Side-chain replacements in an antibody Fv modelled against ribosomal protein uS15

The binder covers a largely helical surface of small ribosomal subunit protein uS15 from Synechococcus elongatus. The site joins the N-terminal helix, the loop that follows it and a stretch near the C-terminus, and it mixes a few nonpolar side chains with many charged ones. All structures and binding outcomes described here come from computation, and none has been measured.

Target sequence: MSLTQARKQEIFEAYQIHPTDTGSADVQVAVLSERISRLSQHLQQNKKDFASRTGLLRLIGQRKRLLAYILKQDRDRYKALIERLGIRG

Starting Fv: VH: QVQLVQSGAEVKKPGASVKVSCKAFGYTFTSVQIHWVRQAPGQGLEWVGWILPNNGNTNYAQKFQGRVTMTRDTSISTAYMELSRLRSDDTAVYYCARVKPRTEAFDIWGQGTMVTVSS VL: DIQMTQSPSSVSASVGDRVTIACRASESIFNLLNWYQQRPGKAPQLLIYAADLLASGVPSRFSGSGSGTDFTLTINSLQPEDFATYYCQQARKDPLTFGGGTKLEIK

The two are predicted to dock like this:
């Protein structure tokens, strides 16, 4: 599921530290988390949508790799991010 | 316009409970933590805890553990803080505030709710 | 818990003066330090986040600096509306903690 430009911008403004800082890993995790949430909700009501299920697994894999990168860099940054996003540890 | 609007002032006796509400406007309520901060008369700011409206997860300062409960109703974009077994040193203005993730800055504050505990 | 120490606790100054307020953390918080202004009877308002970034709508006469444990808020050319109480807040770890405040009064 795509996000609207307005919603993407809201997430960027929330998770950017500096206006020019993509904060790329943290911001990407935030965007992916919103997409994962929307797609999971869609699949609860459309359990046989196998294309969307494949897409969901891809997004989860992408987020997992970014979170592993963040954890390797800074454990406290990782912990704070998963707490703010409600990601299971 | 983004804002947080809190419930009105409360006067309570020792041993009672108080529940303060904080209604959010103009942003996606479920995606950003709401923090509660209090200020006793003439004193500084004291962090109480947070709730993530998305899933209802909370974290409380140790001082309030066992006496505070934070909840939310996502259908009306409202967060709640309930403080039980009130005592006179709980007299304070209670603020809700939205946190900016990563910087943990409180970028939007409610107007505050005065809670007075007196016998 | 990370303790935040502000100094001075109060300062008297005149319109047009330059004022510097210090904040010290009990352990390194990197640049994760925020500043608030609170006028009498009002909620706090964010001034500076991440040690040195101005919040939206904050005049450029406010500036922040520091990293690690030692931070400063500087107000250049004080205006009448700047007479308020200022708080620092560490953003590194829960529980989020505040400095004791600095009351800026008119001389």
């Amino acid at each position: 599921m795509s996000l609207t430009q307005a919603r993407k911008q809201e997430i960027f403004e929330a998770y950017q530290i500096h206006p020019t800082d993509t904060g790329s890993a943290d911001v990407q995790v935030a965007v992916l988390s919103e997409r994962i949430s929307r797609l999971s909700q869609h699949l609860q009501q459309n359990k046989k949508d196998f294309a969307s299920r494949t897409g969901l697994l891809r997004l989860i894999g992408q987020r997992k790799r970014l979170l592993a990168y963040i954890l390797k860099q800074d454990r406290d940054r990782y912990k704070a991010l998963i707490e703010r996003l409600g990601i299971r540890g | 316009q983004v804002q947080l609007v809190q419930s009105g002032a409360e006067v309570k006796k020792p041993g009672a409970s108080v529940k303060v509400s904080c209604k959010a406007f103009g942003y996606t309520f479920t995606s950003v933590q709401i923090h509660w901060v209090r200020q006793a008369p003439g004193q500084g700011l004291e962090w109480v805890g947070w709730i993530l409206p998305n899933n209802g997860n909370t974290n409380y300062a140790q001082k309030f553990q066992g006496r505070v409960t934070m909840t939310r109703d996502t259908s009306i974009s409202t967060a709640y803080m309930e403080l039980s077994r009130l005592r006179s040193d709980d007299t304070a203005v209670y603020y809700c505030a939205r946190v900016k993730p990563r910087t943990e800055a409180f970028d939007i504050w409610g107007q505050g709710t005065m809670v007075t505990v007196s016998s | 818990d990370i303790q935040m120490t502000q100094s001075p606790s109060s300062v008297s100054a005149s319109v047009g003066d330059r004022v510097t307020i210090a904040c010290r953390a009990s352990e390194s918080i990197f640049n994760l330090l925020n500043w608030y202004q609170q006028r009498p009877g009002k909620a706090p308002q964010l001034l500076i986040y991440a040690a040195d970034l101005l919040a939206s709508g904050v005049p450029s006469r406010f500036s922040g600096s520091g990293s690690g444990t030692d931070f400063t808020l500087t107000i250049n050319s004080l205006q009448p509306e700047d007479f308020a109480t200022y708080y620092c807040q560490q953003a590194r770890k829960d529980p989020l903690t505040f400095g004791g405040g600095t009351k800026l009064e008119i001389k």

Binder residues carry the prefix H: (heavy chain) or L: (light chain), and target residues have none. Numbering is sequential along each chain and follows no antibody scheme. In the starting design, CDR-H1 lies against R7 and E10, CDR-H3 reaches from the end of the N-terminal helix across to R84, CDR-H2 meets E83, and CDR-L3 faces D74 and D76. Each trial modifies the current lead, initially the starting design, and is compared with it.

Trial 1 makes the replacement H:K100Y, and predicted affinity falls. This CDR-H3 lysine donates hydrogen bonds to the backbone of E13 and Q16. The variant cannot be placed reliably on the target, but tyrosine presumably fails to stand in for an ammonium group that serves several carbonyls at once.

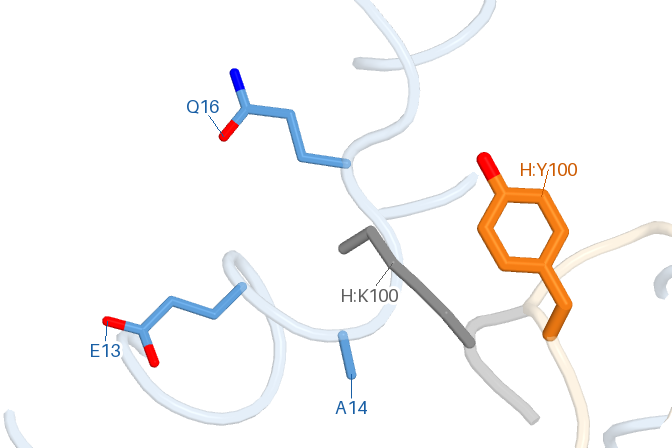
H:K100Y is shown with the old side chain in gray, the new one in orange, and target residues E13, A14 and Q16 in blue. Each close-up shows one of several predicted models, with close polar atoms joined by dashes; the text follows the consensus of the predictions, so the two can differ.

In trial 2, H:P101I/L:Y49L/L:R92K is computed to be unfavorable. In the current lead, H:P101 rests against A14 and Y15, framework residue L:Y49 grazes I17, and L:R92 forms salt bridges with D74 and D76. The variant's binding geometry is uncertain, and the loss cannot be assigned to any one replacement.

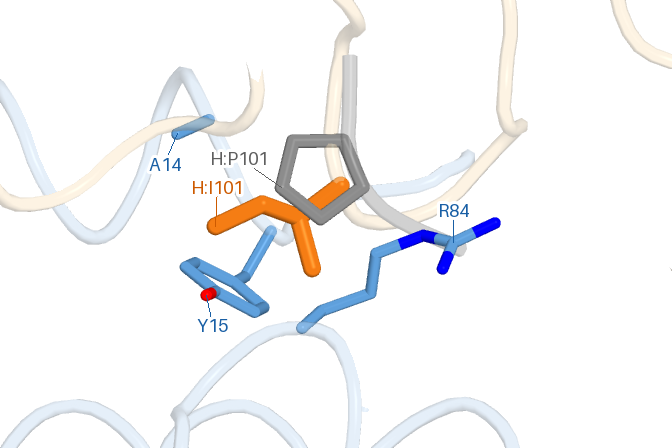
H:P101I near A14, Y15 and R84, with the variant laid onto the earlier design's pose.

Trial 3 introduces H:S31L in CDR-H1, and predicted affinity rises. Serine hydrogen-bonds to R7, whereas leucine lies against E10 and A14, one helical turn apart. Covering the alanine methyl group and the aliphatic part of the glutamate is probably worth more than the lost polar bond. This variant becomes the current lead.

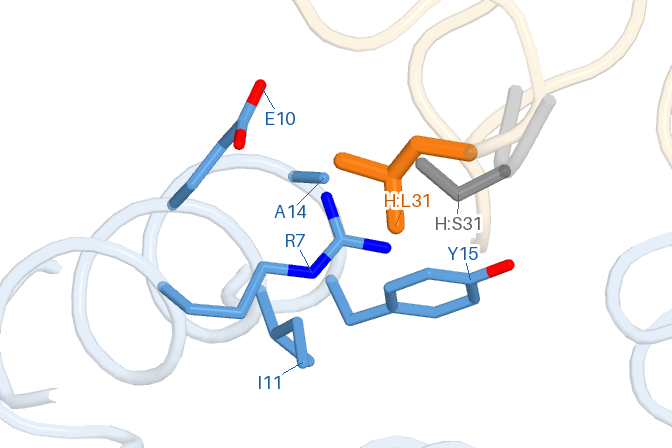
H:S31L with R7, E10, I11, A14 and Y15.

With H:R102K in trial 4, predicted affinity is much lower. The CDR-H3 arginine forms salt bridges with D21 and D26, hydrogen-bonds to S24 and the Y15 backbone, and nestles against Y15, I17 and D26. No dependable arrangement emerges for the variant. Since lysine keeps the charge, the site appears to need the broad, flat guanidinium group and its several hydrogen-bond donors.

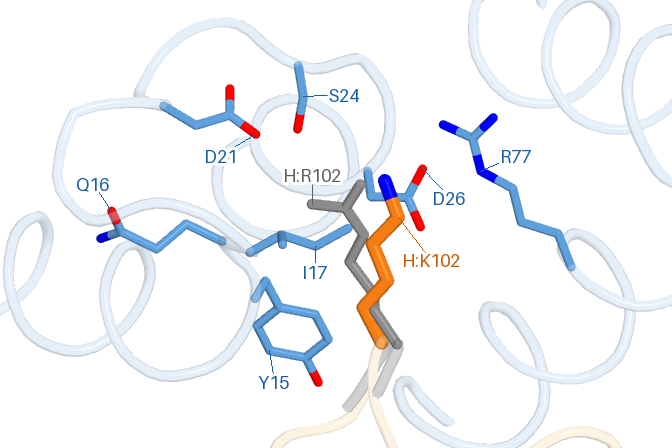
H:R102K among Y15, I17, D21, S24 and D26.

H:P101F, in trial 5, is predicted to destabilize the complex severely. In the current lead, this CDR-H3 proline sits against Y15 and R84. The phenylalanine's contacts remain unresolved, but its ring may be too large for the space, and removing proline may also loosen the loop between H:K100 and H:R102.

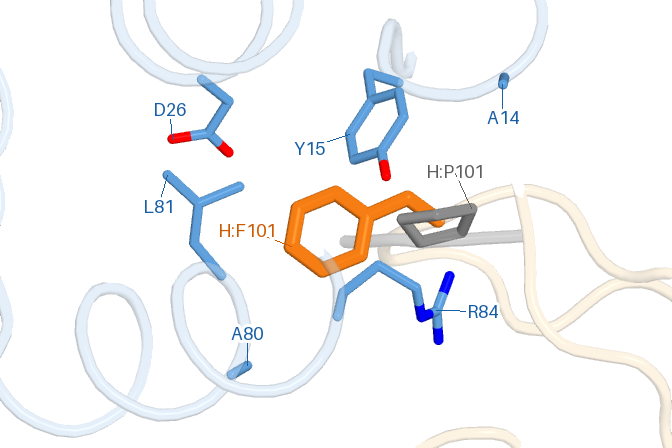
H:P101F with A14, Y15, L81 and R84.

Trial 6 tests H:W50K in CDR-H2, which lowers predicted affinity. Tryptophan leans on E83, and lysine forms a salt bridge with it instead. Elsewhere, L:Y49 gains a hydrogen bond to the I17 backbone, while H:Q33 loses its packing against R84. The new ion pair apparently does not repay the loss of the large ring, which may also support neighboring side chains.

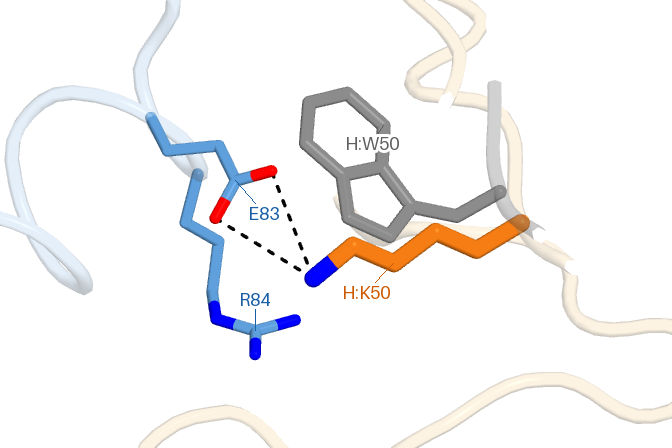
H:W50K beside E83 and R84.

In trial 7, H:R102N is computed to be strongly unfavorable. The variant has no well-defined position on the target. Asparagine is neutral and much shorter than arginine, so it is unlikely to reproduce the network with D21, S24 and D26. Taken with the lysine result, this suggests that neither charge nor polarity alone is enough here.

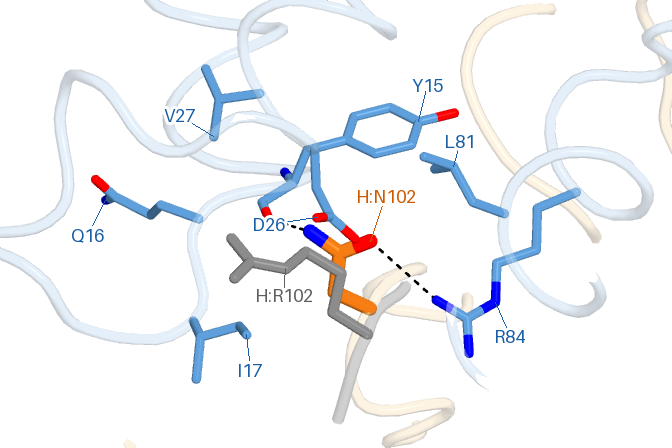
H:R102N with Y15, Q16, I17 and D26.

Trial 8 combines H:L31Y/H:L52Y/H:K100G, and predicted affinity falls steeply. The replacements remove the leucine covering E10 and A14, the CDR-H2 leucine against R84, and the lysine that now bonds to the backbone of E13, A14 and Q16. The new contacts cannot be read with confidence. Losing the lysine is a plausible cause, given trial 1, although either tyrosine could contribute.

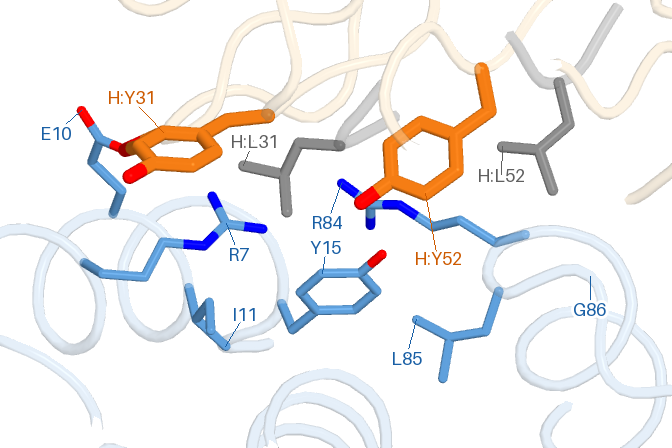
H:L31Y and H:L52Y with R7, E10, Y15, R84 and L85.

For H:T28Y/H:V32M/H:T103W in trial 9, predicted affinity is far lower. H:T28 hydrogen-bonds to R7 and E10, H:V32 brushes A14, and H:T103 lies against I17. All three small, branched residues become larger, so crowding is a reasonable guess, but the modelled complex is too uncertain to locate the problem.

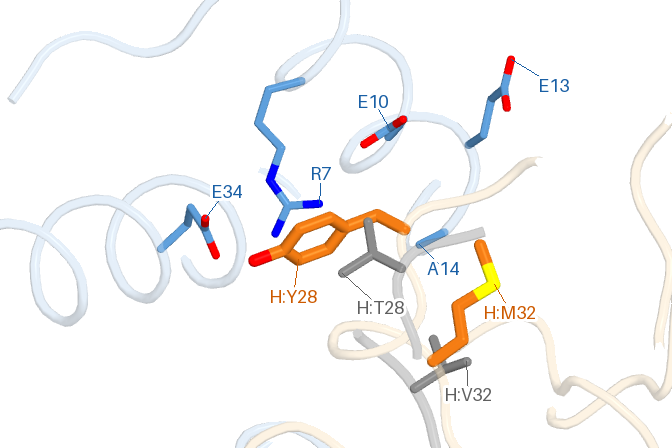
H:T28Y and H:V32M with R7, E10, E13 and A14.

Trial 10, H:P101S/L:L33V/L:R92Y, is predicted to destabilize the complex greatly. It removes both the proline against Y15 and R84 and the arginine paired with D74 and D76, while L:L33 has no consistent contact with the target. The variant settles into no trustworthy binding mode, and the three effects cannot be separated.

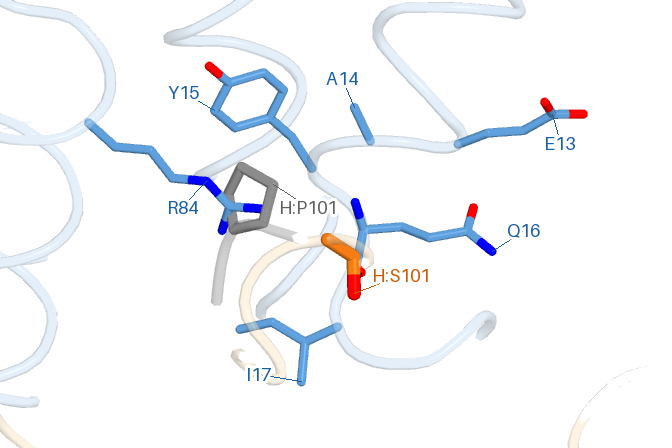
H:P101S with A14, Y15, Q16 and R84.

In trial 11, L:F30K is computed to be favorable. The CDR-L1 phenylalanine makes no lasting contact with the target, whereas lysine forms a salt bridge with D74. The likely benefit is an extra positive charge at the acidic patch already engaged by L:R92, obtained without giving up a contact. The replacement joins H:S31L in the current lead.

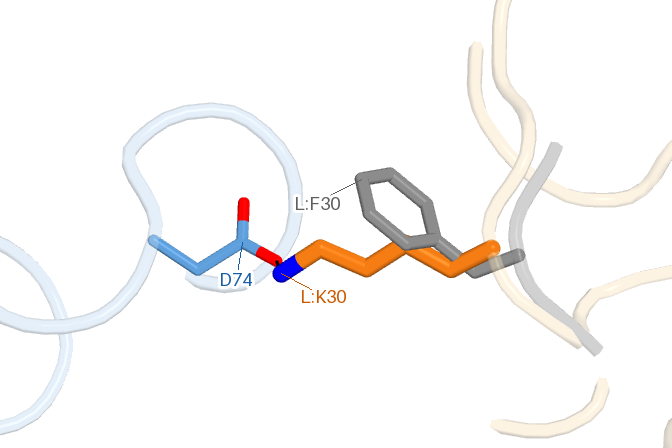
L:F30K with D74.

Predicted affinity falls with H:Q33G/H:W50Y/L:R92P in trial 12. Glycine gives up the glutamine's hydrogen bonds to R84 and the E83 backbone, and proline gives up the salt bridges to D74 and D76. H:K100 also loses its bond to A14, and H:P101 its contact with R84. The tyrosine hydrogen-bonds to E83 and R84 and lies against the latter, and H:N54 gains a bond to the L85 backbone, but these additions seem too small to compensate.

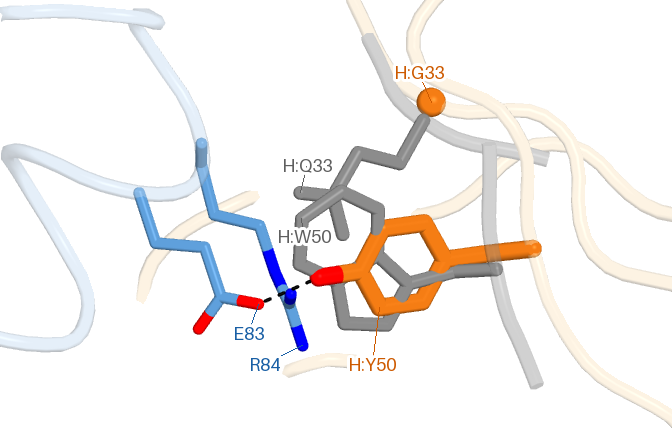
H:W50Y and H:Q33G beside E83 and R84.

Trial 13 makes H:K100P, and predicted affinity drops sharply. Proline has no donor for the backbone carbonyls of E13, A14 and Q16, and it may distort CDR-H3, although no reliable structure is available to show this. As with tyrosine, the simplest reading is that the end of the target helix favors lysine's charged tip.

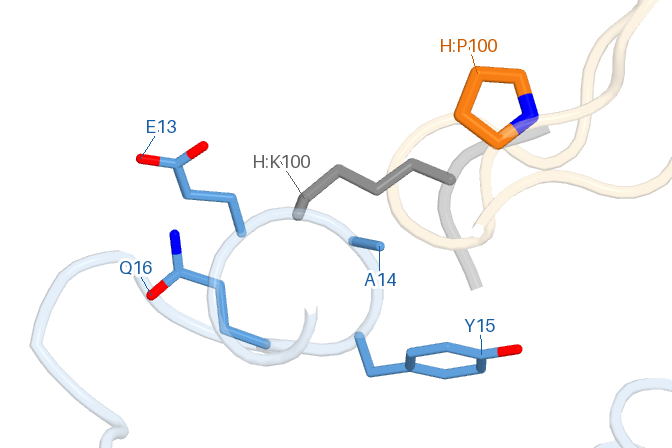
H:K100P with E13, A14, Y15 and Q16.

The charge reversal L:R92E in trial 14 is computed to be highly unfavorable. The salt bridges to D74 and D76 disappear, and the glutamate sits close to D76, where repulsion is expected. The heavy chain changes too: H:L31 gains contacts with Y15, but the links from H:Q33 to E83, H:K100 to A14 and H:P101 to R84 are lost. This single replacement supports a need for positive charge opposite the aspartates.

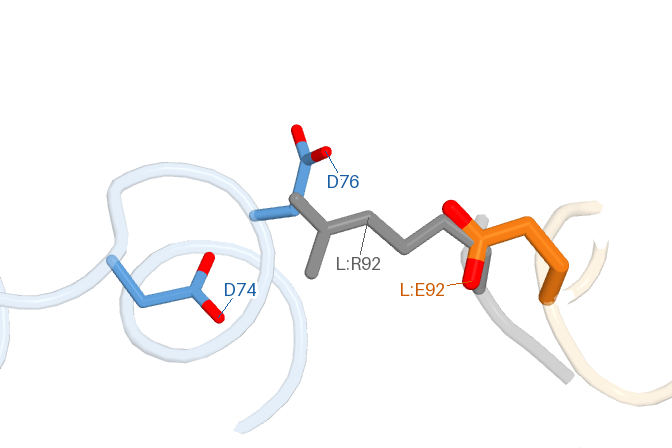
L:R92E with D74 and D76.

In trial 15, H:V99Q gives a much lower predicted affinity. This CDR-H3 valine only skims R84, and the variant's placement is uncertain, so the contacts do not explain the result. The valine may help to support the base of the loop.

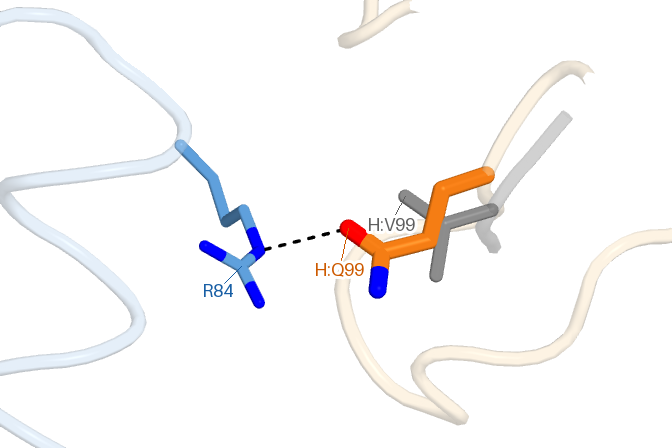
H:V99Q near R84.

H:W50R, in trial 16, is predicted to destabilize the complex substantially. Like lysine, arginine trades the ring's contact with E83 for a salt bridge. H:P101 gains contact with A14, but H:Q33 and H:K100 lose their bonds to the E83 and A14 backbones, respectively, and a salt bridge between L:D94 and R84 breaks. Both cationic replacements thus disturb contacts with R84, suggesting that positive charge is poorly suited to a position so near this target arginine.

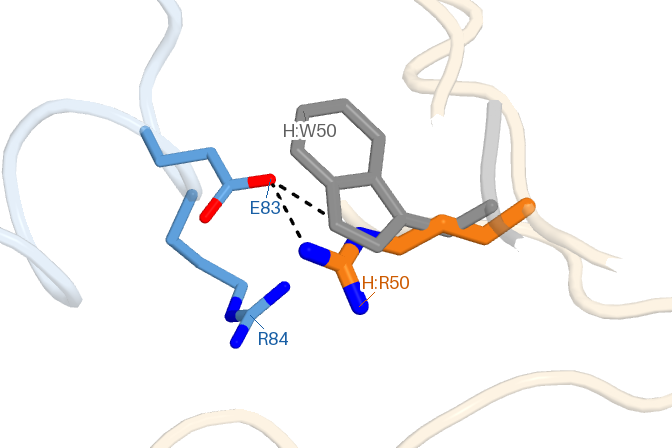
H:W50R beside E83 and R84.

Trial 17 combines H:Y27W/H:V32F/L:L53G, and predicted affinity is higher. Phenylalanine sits firmly against A14, which valine hardly reaches. Tryptophan, like the tyrosine before it, makes only glancing contact with E10, and glycine removes the CDR-L2 leucine's contact with target histidine H18. Better coverage of A14 is a plausible explanation, although no variant isolates it. All three replacements pass into the current lead.

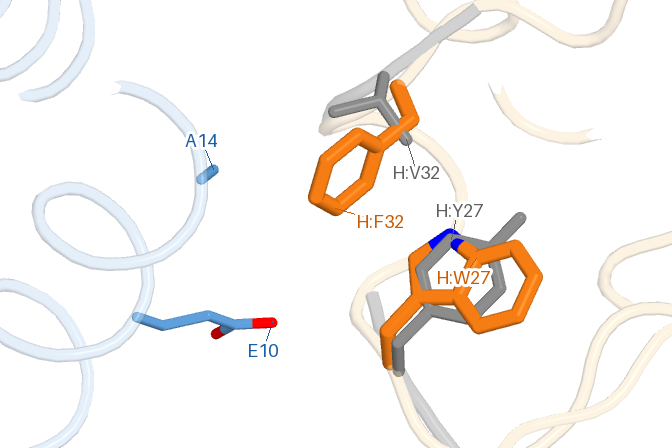
H:V32F and H:Y27W with E10 and A14.

With H:L52R/H:P101S/H:E104G in trial 18, predicted affinity falls a long way. All three original residues meet R84, the leucine and proline through packing and the glutamate through a salt bridge. The variant's geometry is doubtful, but it probably deprives R84 of these partners while bringing a like charge nearby. The individual contributions are unknown.

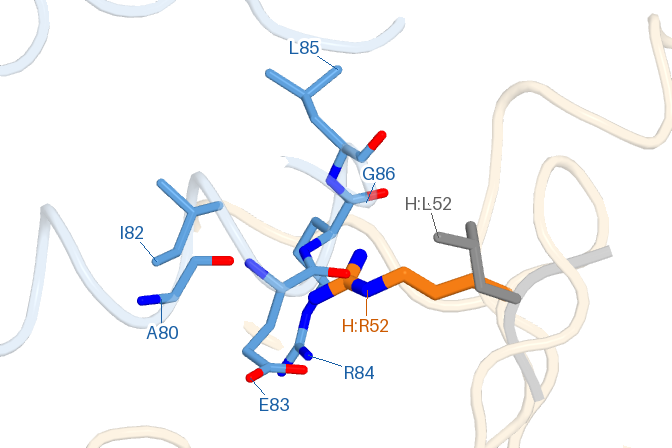
H:L52R near E83, R84 and L85, with the variant superimposed on the earlier design's pose.

The best design overall is that of trial 17, which carries H:Y27W/H:S31L/H:V32F/L:F30K/L:L53G. Its predicted affinity is far higher than that of the starting design, and its interface is modelled with moderate confidence.

Final Fv: VH: QVQLVQSGAEVKKPGASVKVSCKAFGWTFTLFQIHWVRQAPGQGLEWVGWILPNNGNTNYAQKFQGRVTMTRDTSISTAYMELSRLRSDDTAVYYCARVKPRTEAFDIWGQGTMVTVSS VL: DIQMTQSPSSVSASVGDRVTIACRASESIKNLLNWYQQRPGKAPQLLIYAADGLASGVPSRFSGSGSGTDFTLTINSLQPEDFATYYCQQARKDPLTFGGGTKLEIK

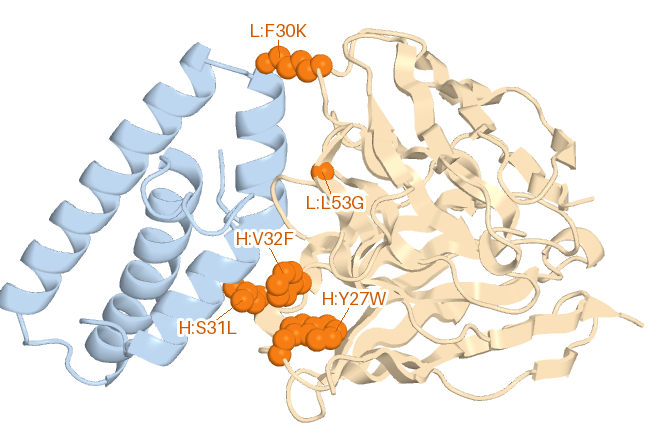
The whole final complex, with the target in pale blue, the binder in pale orange, and side chains that differ from the start as orange spheres.

The predictions favor a binder that keeps the center of CDR-H3 intact: H:K100 for the backbone carbonyls at the end of the N-terminal helix, H:P101 against Y15 and R84, and H:R102 for the network around D21, S24 and D26. Along that helix they favor nonpolar coverage of E10 and A14 by H:L31, probably assisted by H:F32, with H:T28 retaining its hydrogen bonds. The acidic patch at D74 and D76 is best met by positive side chains, here L:K30 and L:R92. Around E83 and R84, the preferred arrangement combines packing from H:W50 and H:L52, hydrogen bonds from H:Q33, and negative charge from H:E104 and L:D94.

The predictions argue against replacing the central lysine, proline or arginine of CDR-H3, even when lysine preserves the arginine's charge, and against glutamine in place of H:V99. They also disfavor an acidic residue facing D76 and a positive residue in place of H:W50. In these models, a new salt bridge helps at a previously unused position, but not where it displaces existing packing.